Biochemist: How does a nanobody grip a surface where arginines and acidic groups lie among greasy side chains? It has to cover the nonpolar parts without leaving buried charges unpaired, and that is the problem at this site on a Dabb family protein.

The target sequence is: MIRNITLVRARSGHDRARMQDILAQLRAMRIRGMIGLWAGSDLGLREGNWDYGIVADLDDAEAYRRYDTDAEHNRIRGELAPLVEQIARSQIEV

The starting nanobody is: QVQLVESGGGLVQAGDSLRLSCAASGRTSDLQIMGWFRQAPGKERERVASIYLDDGWTDYADSVKGRFTISRDNAKRTLYLQMNTLKPEDTAVYYCAARDRYANIYWGQGTQVTVSS

Folding the sequences together gives this model.
């Protein structure tokens, strides 16, 4: 099982309501081989934190490919891109 | 917290059917996803089937698609796995799992399914 971790650093002054809508759209995705997806705003518990976190659990590398190439997922990525300064990714085995 | 209790495992012959049940109790209102996982000796635990509790969307591992059916009875807080056309390769410990809106995962103790040829 793969845990896909995504951290988002948003642009200064980004539309926060639009970002929350985008996160809700991510949580609503249904993709074969994706076990679940959780997304939310950073709690601000430490200085230097990234602004948003997204976790997707996936069956395997083939499931990751379906997740990464999914048309709805990539449409949502297109809506996200204007709000984003930087993205970091890690896929770990769990 | 959430407690999950599986039942319905056993020894069967290839081609037989078996139905697993999972009773959920405790703080179940935040659960979003329930599912079945299995672990065969010497293998990693794998997802067999899952269901989203809000819209009923289901997903299956390719190895069980068309043979296994996940379902639920929300009134009784019970998850089922109907396993048809069982094969020796389906031999494993089967675990009920649930995930809440905070990404916590809850596991049952597991039930053994053994399929002999």
């Amino acid at each position: 099982m793969i845990r896909n971790i995504t951290l988002v650093r948003a642009r200064s002054g980004h539309d926060r309501a639009r970002m929350q809508d985008i996160l809700a759209q991510l949580r609503a995705m249904r993709i074969r081989g994706m076990i679940g997806l959780w997304a939310g705003s950073d709690l601000g518990l430490r200085e230097g934190n990234w602004d948003y976190g997204i976790v997707a659990d996936l069956d395997d590398a083939e499931a990751y490919r379906r997740y990464d190439t999914d048309a709805e997922h990539n449409r949502i990525r297109g809506e996200l891109a204007p709000l984003v300064e930087q993205i970091a990714r890690s896929q770990i085995e769990v | 917290q959430v407690q999950l209790v599986e039942s319905g495992g056993g020894l069967v012959q290839a081609g037989d059917s078996l139905r697993l049940s999972c009773a959920a109790s405790g703080r179940t209102s935040d659960l979003q996803i329930m599912g079945w996982f299995r672990q065969a000796p010497g293998k990693e635990r794998e997802r067999v089937a899952s269901i989203y509790l809000d819209d009923g969307w289901t997903d299956y591992a390719d190895s069980v698609k068309g043979r296994f059916t996940i379902s639920r009875d929300n009134a009784k807080r019970t998850l089922y796995l109907q396993m048809n056309t069982l094969k020796p390769e389906d031999t494993a410990v089967y675990y009920c799992a649930a995930r809440d809106r905070y990404a916590n995962i809850y596991w049952g103790q597991g039930t053994q399914v053994t399929v002999s040829s």

Structural biologist: The site spans both strands and loops. Every structure and binding effect we discuss is computed, not measured. Residues are numbered sequentially along each chain, without an antibody numbering scheme.

Biochemist: The first trial is Tyr52Ile, in the binder's CDR2. What does that tyrosine touch, and what happens?

Structural biologist: It lies against target Arg30. With isoleucine, predicted affinity is far lower than for the starting design. Ile52 still meets Arg30, so I infer that a branched aliphatic group is a poor substitute for a flat aromatic ring beside this arginine.

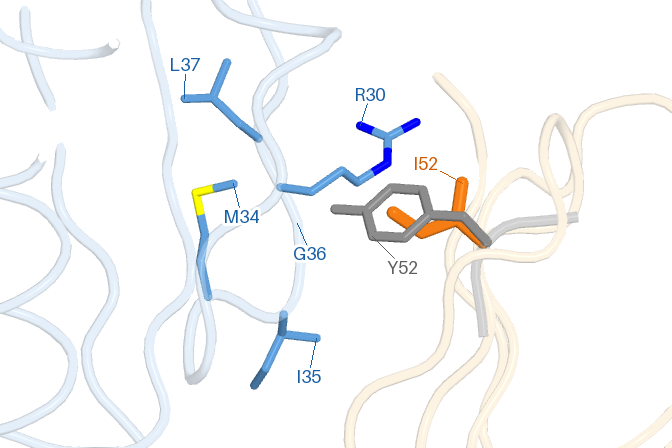
Binder Tyr52Ile near target Arg30 and Ile35, with the old side chain gray, the new one orange and target residues blue. Dashes in these pictures mark polar contacts in a single prediction; only those that persist from model to model count as bonds in the text.

Biochemist: What about Asp55Tyr, in the same loop?

Structural biologist: Asp55 forms a salt bridge with target Arg30. The substitution is expected to hurt badly. The tyrosine cannot be placed reliably, so its contacts are unknown, but losing the negative charge is a plausible cause.

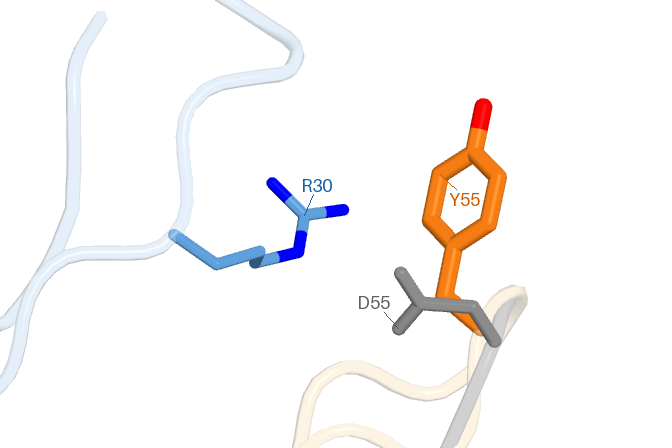
Binder Asp55Tyr beside target Arg30, with the variant laid onto the earlier design's pose.

Biochemist: And Trp57Glu, which adds an acid to CDR2?

Structural biologist: The tryptophan rests on target Arg30 and Ile31. Predicted affinity is much lower without it. The glutamate's position is uncertain, though so small a side chain probably cannot cover the same surface.

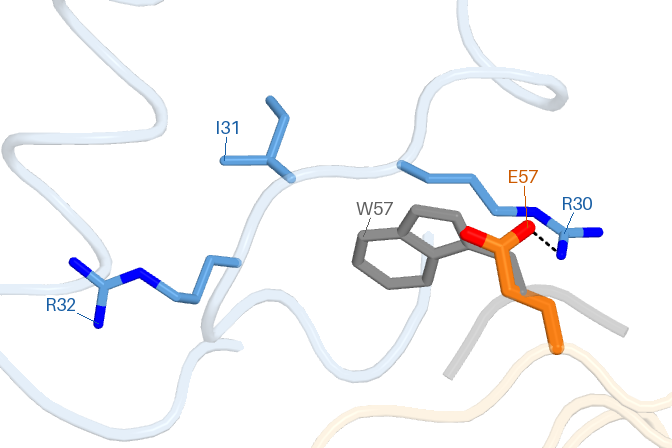
Binder Trp57Glu with target Arg30, Ile31 and Arg32.

Biochemist: Over in CDR3, how does Ala103Pro fare?

Structural biologist: Ala103 sits against target Trp38. Proline is expected to help, and this becomes the best design so far. Pro103 keeps that contact, and others appear: binder Gln32 hydrogen-bonds to target Trp38, binder Ile33 packs against the same residue, and binder Phe37 reaches target Met1. Proline restricts the backbone, so it may hold CDR3 in a shape that lets neighbouring residues settle onto the target.

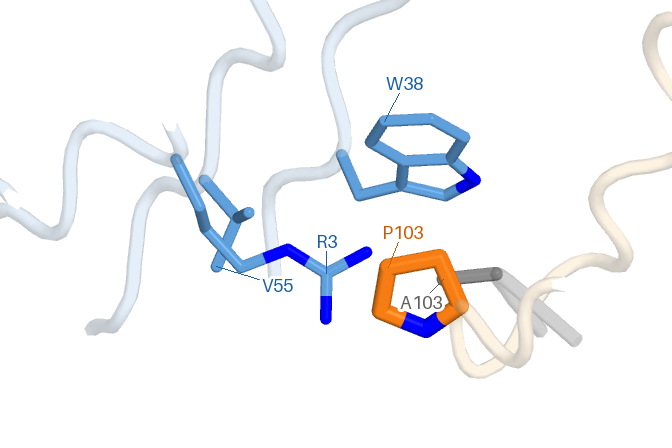
Binder Ala103Pro with target Arg3, Trp38 and Val55.

Biochemist: With Pro103 carried forward, what does Ile33Asn do in CDR1?

Structural biologist: It replaces the isoleucine now touching target Trp38, and predicted affinity falls sharply. Asn33 instead hydrogen-bonds to the backbone of target Ile35. An amide must shed water to make such a bond, so the gain probably fails to repay the lost nonpolar contact.

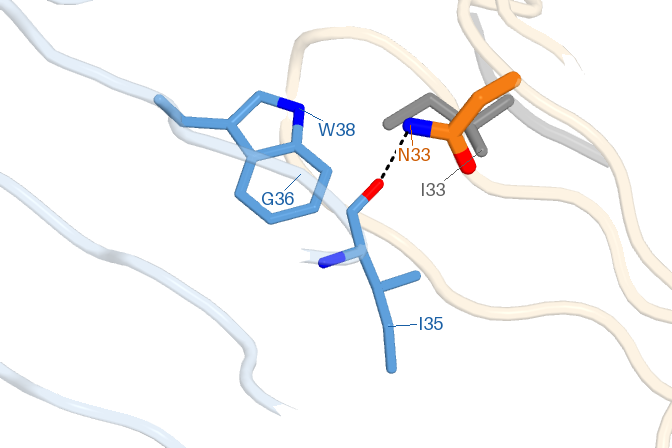
Binder Ile33Asn with target Ile35, Gly36 and Trp38.

Biochemist: What happens with Tyr52Asn?

Structural biologist: In the best design so far, Tyr52 both lies against target Arg30 and hydrogen-bonds to the backbone of target Ile35. Asparagine is expected to hurt greatly. It hydrogen-bonds to Arg30, but binder Asp54 loses its salt bridge to that arginine, and binder Phe37 leaves Ile35. The short amide apparently cannot span both target residues as tyrosine does.

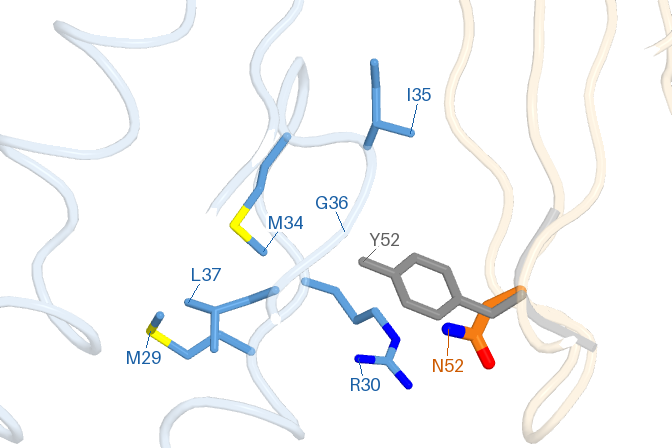
Binder Tyr52Asn with target residues including Arg30, Met34 and Ile35.

Biochemist: And Arg99Met, in CDR3?

Structural biologist: Arg99 contacts target Ile35, Trp38 and Asp57, forming a salt bridge with the aspartate, while sitting near the like charge of target Arg3. Methionine gives far lower predicted affinity. It keeps the Ile35 and Trp38 contacts but offers Asp57 nothing, and binder Tyr52 loses its hydrogen bond. Leaving the aspartate without this partner may cost more than relieving the repulsion gains.

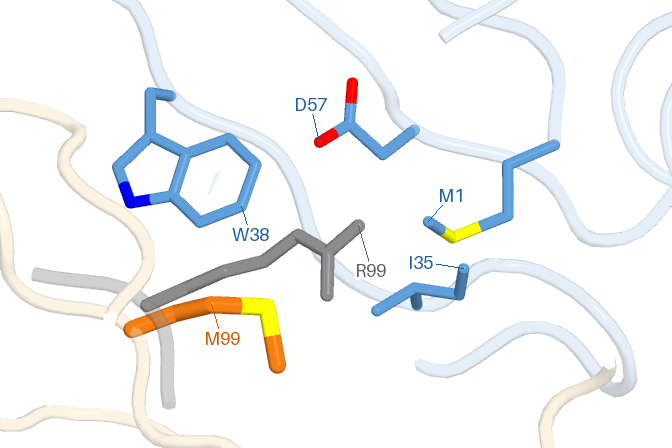
Binder Arg99Met with target Met1, Ile35, Trp38 and Asp57.

Biochemist: How does the longer amide of Tyr52Gln behave?

Structural biologist: Again the tyrosine starts out linking target Arg30 and Ile35, and predicted affinity is much lower after the substitution. Gln52 touches Arg30 but lacks the backbone hydrogen bond. Binder Ile33, Phe37 and Trp107 also lose contact with target Trp38, Ile35 and Met1, respectively. Together with isoleucine and asparagine, this suggests that the ring's shape and reach matter.

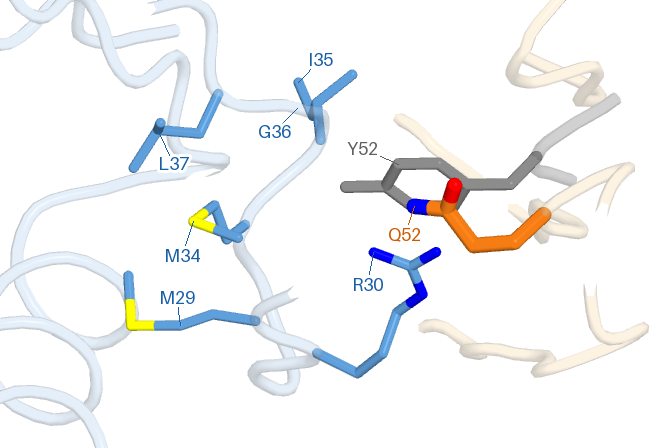
Binder Tyr52Gln with target residues including Arg30, Met34 and Ile35.

Biochemist: Asp55Asn keeps the shape and removes the charge. What follows?

Structural biologist: That charge pairs with target Arg30, and removing it is expected to hurt severely. Asn55 only grazes the arginine. Binder Phe37 and Tyr52 lose contacts with target Ile35, and binder Arg47 stops packing against target Asp59. Since the two side chains are so alike in size, charge is the likely explanation.

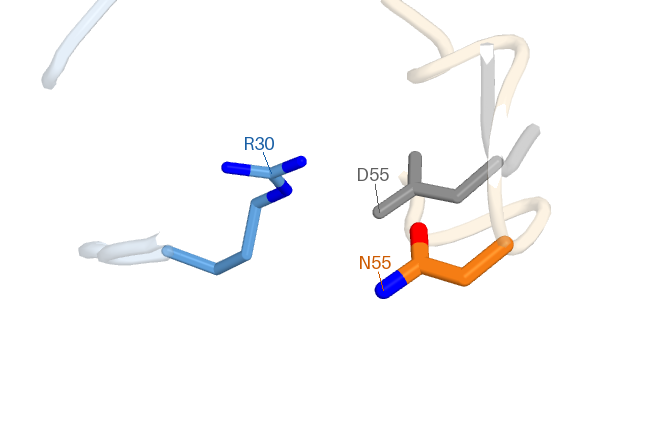
Binder Asp55Asn beside target Arg30.

Biochemist: What about Arg101Val, in CDR3?

Structural biologist: Arg101 makes only glancing contact with target Trp38. Predicted affinity is far lower with valine, whose contact is just as marginal. Elsewhere, binder Ile33 leaves Trp38, binder Arg47 loses its packing against target Asp59, and binder Tyr52 loses its hydrogen bond. The effect may be indirect, through the loop's shape.

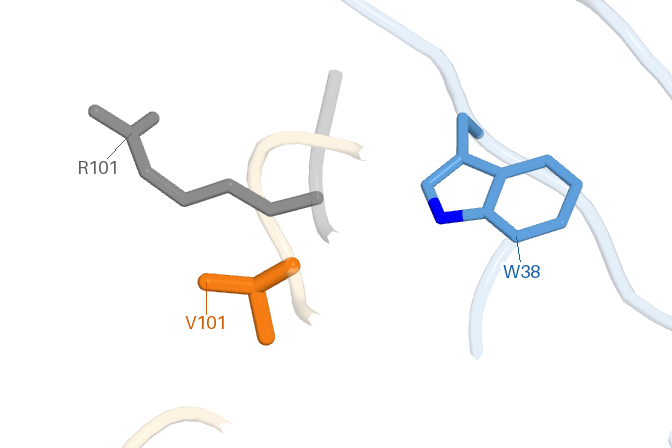
Binder Arg101Val beside target Trp38.

Biochemist: And Asp55Thr?

Structural biologist: This trades the salt bridge to target Arg30 for a small, neutral side chain with a hydroxyl. Predicted affinity drops steeply. Thr55 scarcely reaches the arginine, and like tyrosine and asparagine it lacks the negative charge that this position seems to need.

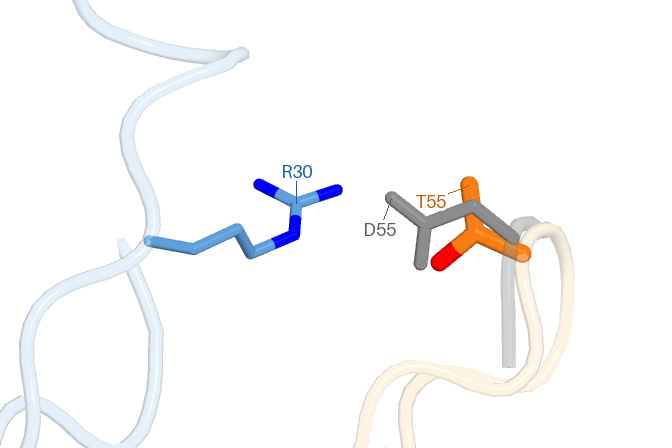
Binder Asp55Thr beside target Arg30.

Biochemist: Asp59Glu lengthens an acid in the binder's CDR2. How does that trial go?

Structural biologist: Binder Asp59 packs and forms a salt bridge with target Arg32, hydrogen-bonds to the backbone of target Gly33, and lies near the target's own Asp59. Glutamate is expected to hurt a great deal. It retains the packing, the hydrogen bond and the nearby like charge, but loses the salt bridge, while binder Trp57 comes off target Ile31. Binder Glu44 also moves away from target Glu93, easing a repulsion. The extra methylene probably misplaces the carboxylate.

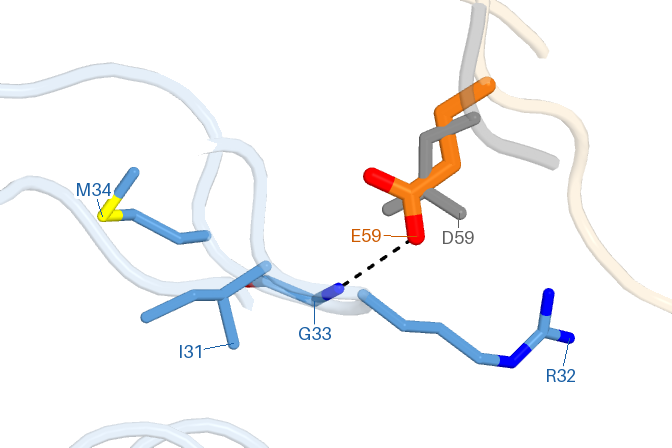
Binder Asp59Glu with target Ile31, Arg32, Gly33 and Met34.

Biochemist: What does Arg101Ile do?

Structural biologist: The arginine, as before, just brushes target Trp38. With isoleucine, predicted affinity is much lower. Ile101 hardly touches Trp38 either, while binder Ile33 and Trp107 lose their packing and binder Tyr52 its hydrogen bond. The position's own contacts explain neither this result nor valine's. Both residues branch close to the backbone, which might disturb CDR3.

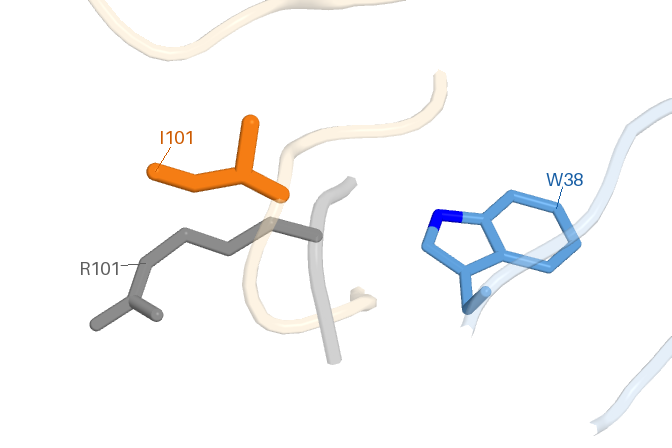
Binder Arg101Ile beside target Trp38.

Biochemist: And Pro103Asp?

Structural biologist: Pro103 rests against target Trp38. Aspartate is expected to hurt heavily. No dependable pose emerges for it, so I can only suggest that it gives up proline's rigidity and puts a charge where a nonpolar group fits better.

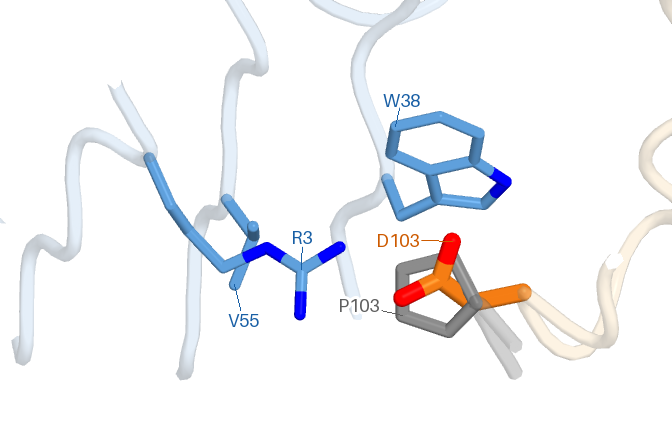
Binder Pro103Asp with target Arg3, Trp38 and Val55.

Biochemist: How about Asp100Ala, also in CDR3?

Structural biologist: Asp100 uses its backbone to hydrogen-bond to target Trp38. Alanine makes predicted affinity far lower. That bond survives, but the contacts that accompany Pro103, from binder Gln32 and Ile33 to Trp38 and from binder Phe37 to target Met1, disappear. The aspartate side chain may support the loop's conformation.

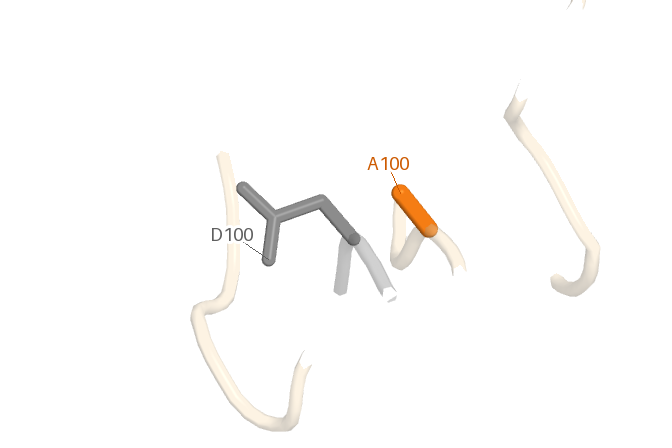
Close-up of binder Asp100Ala, with no target residue near enough to be drawn.

Biochemist: What comes of Gln32Ile, in CDR1?

Structural biologist: Gln32 hydrogen-bonds to target Trp38, and the substitution is expected to hurt badly. Isoleucine's side chain cannot make that bond and only skims the tryptophan. Binder Ile33 loses its packing, binder Tyr52 its hydrogen bond, and binder Asp62 its salt bridge to target Arg32. The glutamine may help align the wider interface.

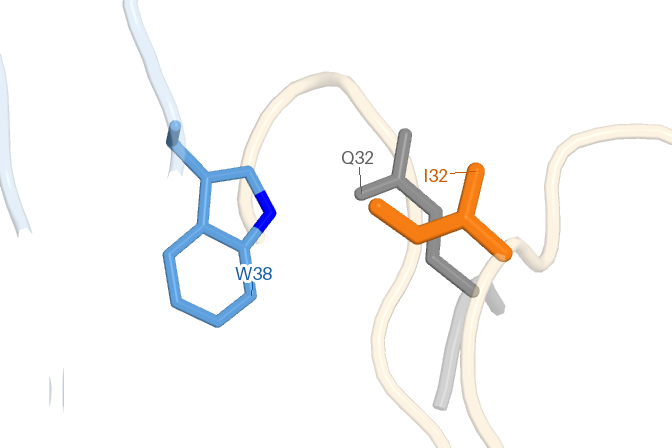
Binder Gln32Ile beside target Trp38.

Biochemist: And Arg99Trp?

Structural biologist: Arg99 lies on target Ile35 and Trp38 and pairs with target Asp57, close to the positive target Arg3. Predicted affinity is higher with tryptophan, making this the best design so far. Trp99 packs against target Met1, Ile35 and Trp38 and hydrogen-bonds to Asp57. Binder Ile33 gains contact with Ile35, although binder Phe37 leaves that residue and binder Trp107 leaves Met1. The indole probably succeeds by removing the repulsion and offering a broad surface while, unlike methionine, still donating a hydrogen bond.

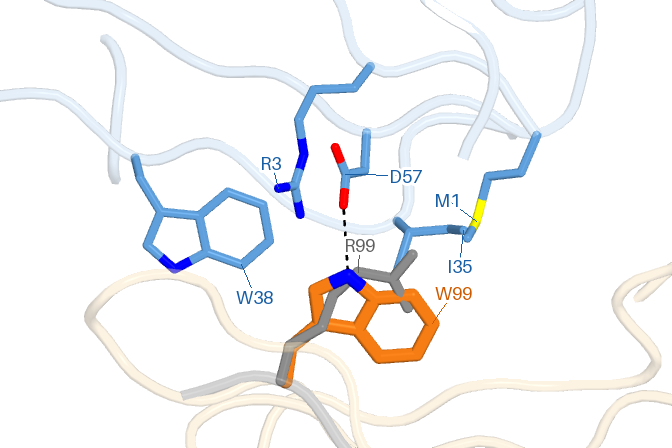
Binder Arg99Trp with target Met1, Arg3, Ile35, Trp38 and Asp57.

Biochemist: With Trp99 and Pro103 both in place, what does Trp57Glu do?

Structural biologist: Trp57 still covers target Arg30 and Ile31. Predicted affinity is lower with glutamate. Here Glu57 touches Arg30 and forms a salt bridge with it, but misses Ile31. Binder Ile105 gains contact with target Val94, and the two chains' Asp59 residues separate, yet binder Asp54 and Asp59 lose their salt bridges. The new acid may simply displace an existing partner of Arg30 while sacrificing aromatic packing.

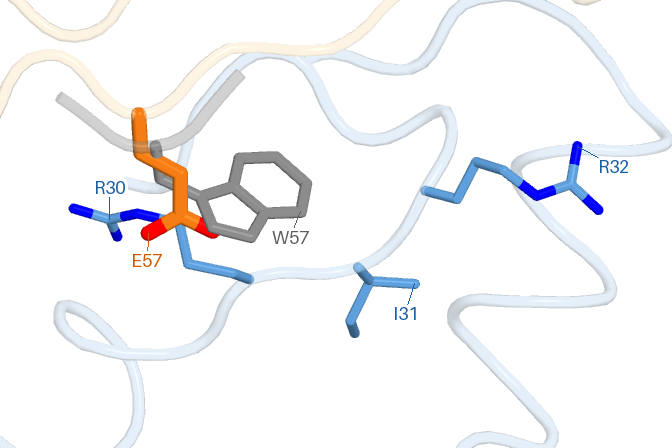
Binder Trp57Glu with target Arg30, Ile31 and Arg32.

Biochemist: Which design is best overall?

Structural biologist: The one carrying Arg99Trp/Ala103Pro. Its predicted affinity is far higher than the starting nanobody's, and its interface is modelled with confidence. In it, the backbone of binder Pro103 also hydrogen-bonds to target Arg3.

Its sequence is: QVQLVESGGGLVQAGDSLRLSCAASGRTSDLQIMGWFRQAPGKERERVASIYLDDGWTDYADSVKGRFTISRDNAKRTLYLQMNTLKPEDTAVYYCAAWDRYPNIYWGQGTQVTVSS

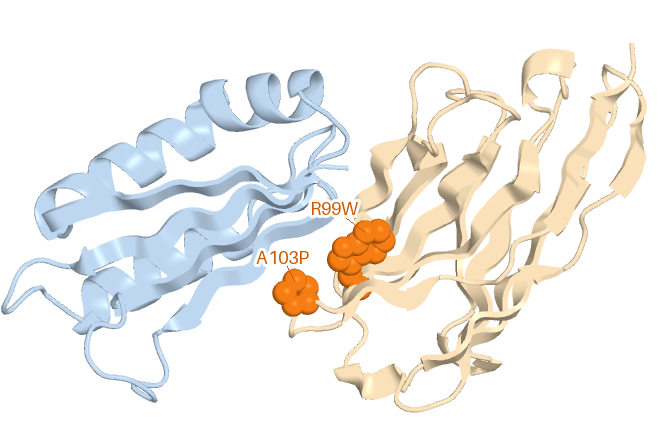
The whole final complex, with the target pale blue, the binder pale orange and the side chains from Arg99Trp/Ala103Pro as orange spheres.

Biochemist: So what does this target want from a binder?

Structural biologist: Around target Arg30 and Arg32, the predictions favor aromatic rings together with well-placed acids: binder Tyr52 and Trp57 for packing, and Asp55 and Asp59 for salt bridges. Binder Asp54 and Asp62 also pair with those arginines, though no substitution tests them directly.

Around target Ile35 and Trp38, they favor a binder with a hydrogen-bonding glutamine at 32, a nonpolar isoleucine at 33 and proline at 103. At binder position 99, they prefer tryptophan, a large neutral side chain that can still donate a hydrogen bond to target Asp57.

They argue against neutralizing binder Asp55, lengthening binder Asp59, or trading the CDR2 rings for smaller side chains, even ones that make new polar contacts. They also favor keeping binder Asp100 and Arg101, whose side chains seem to matter despite having little direct contact with the target.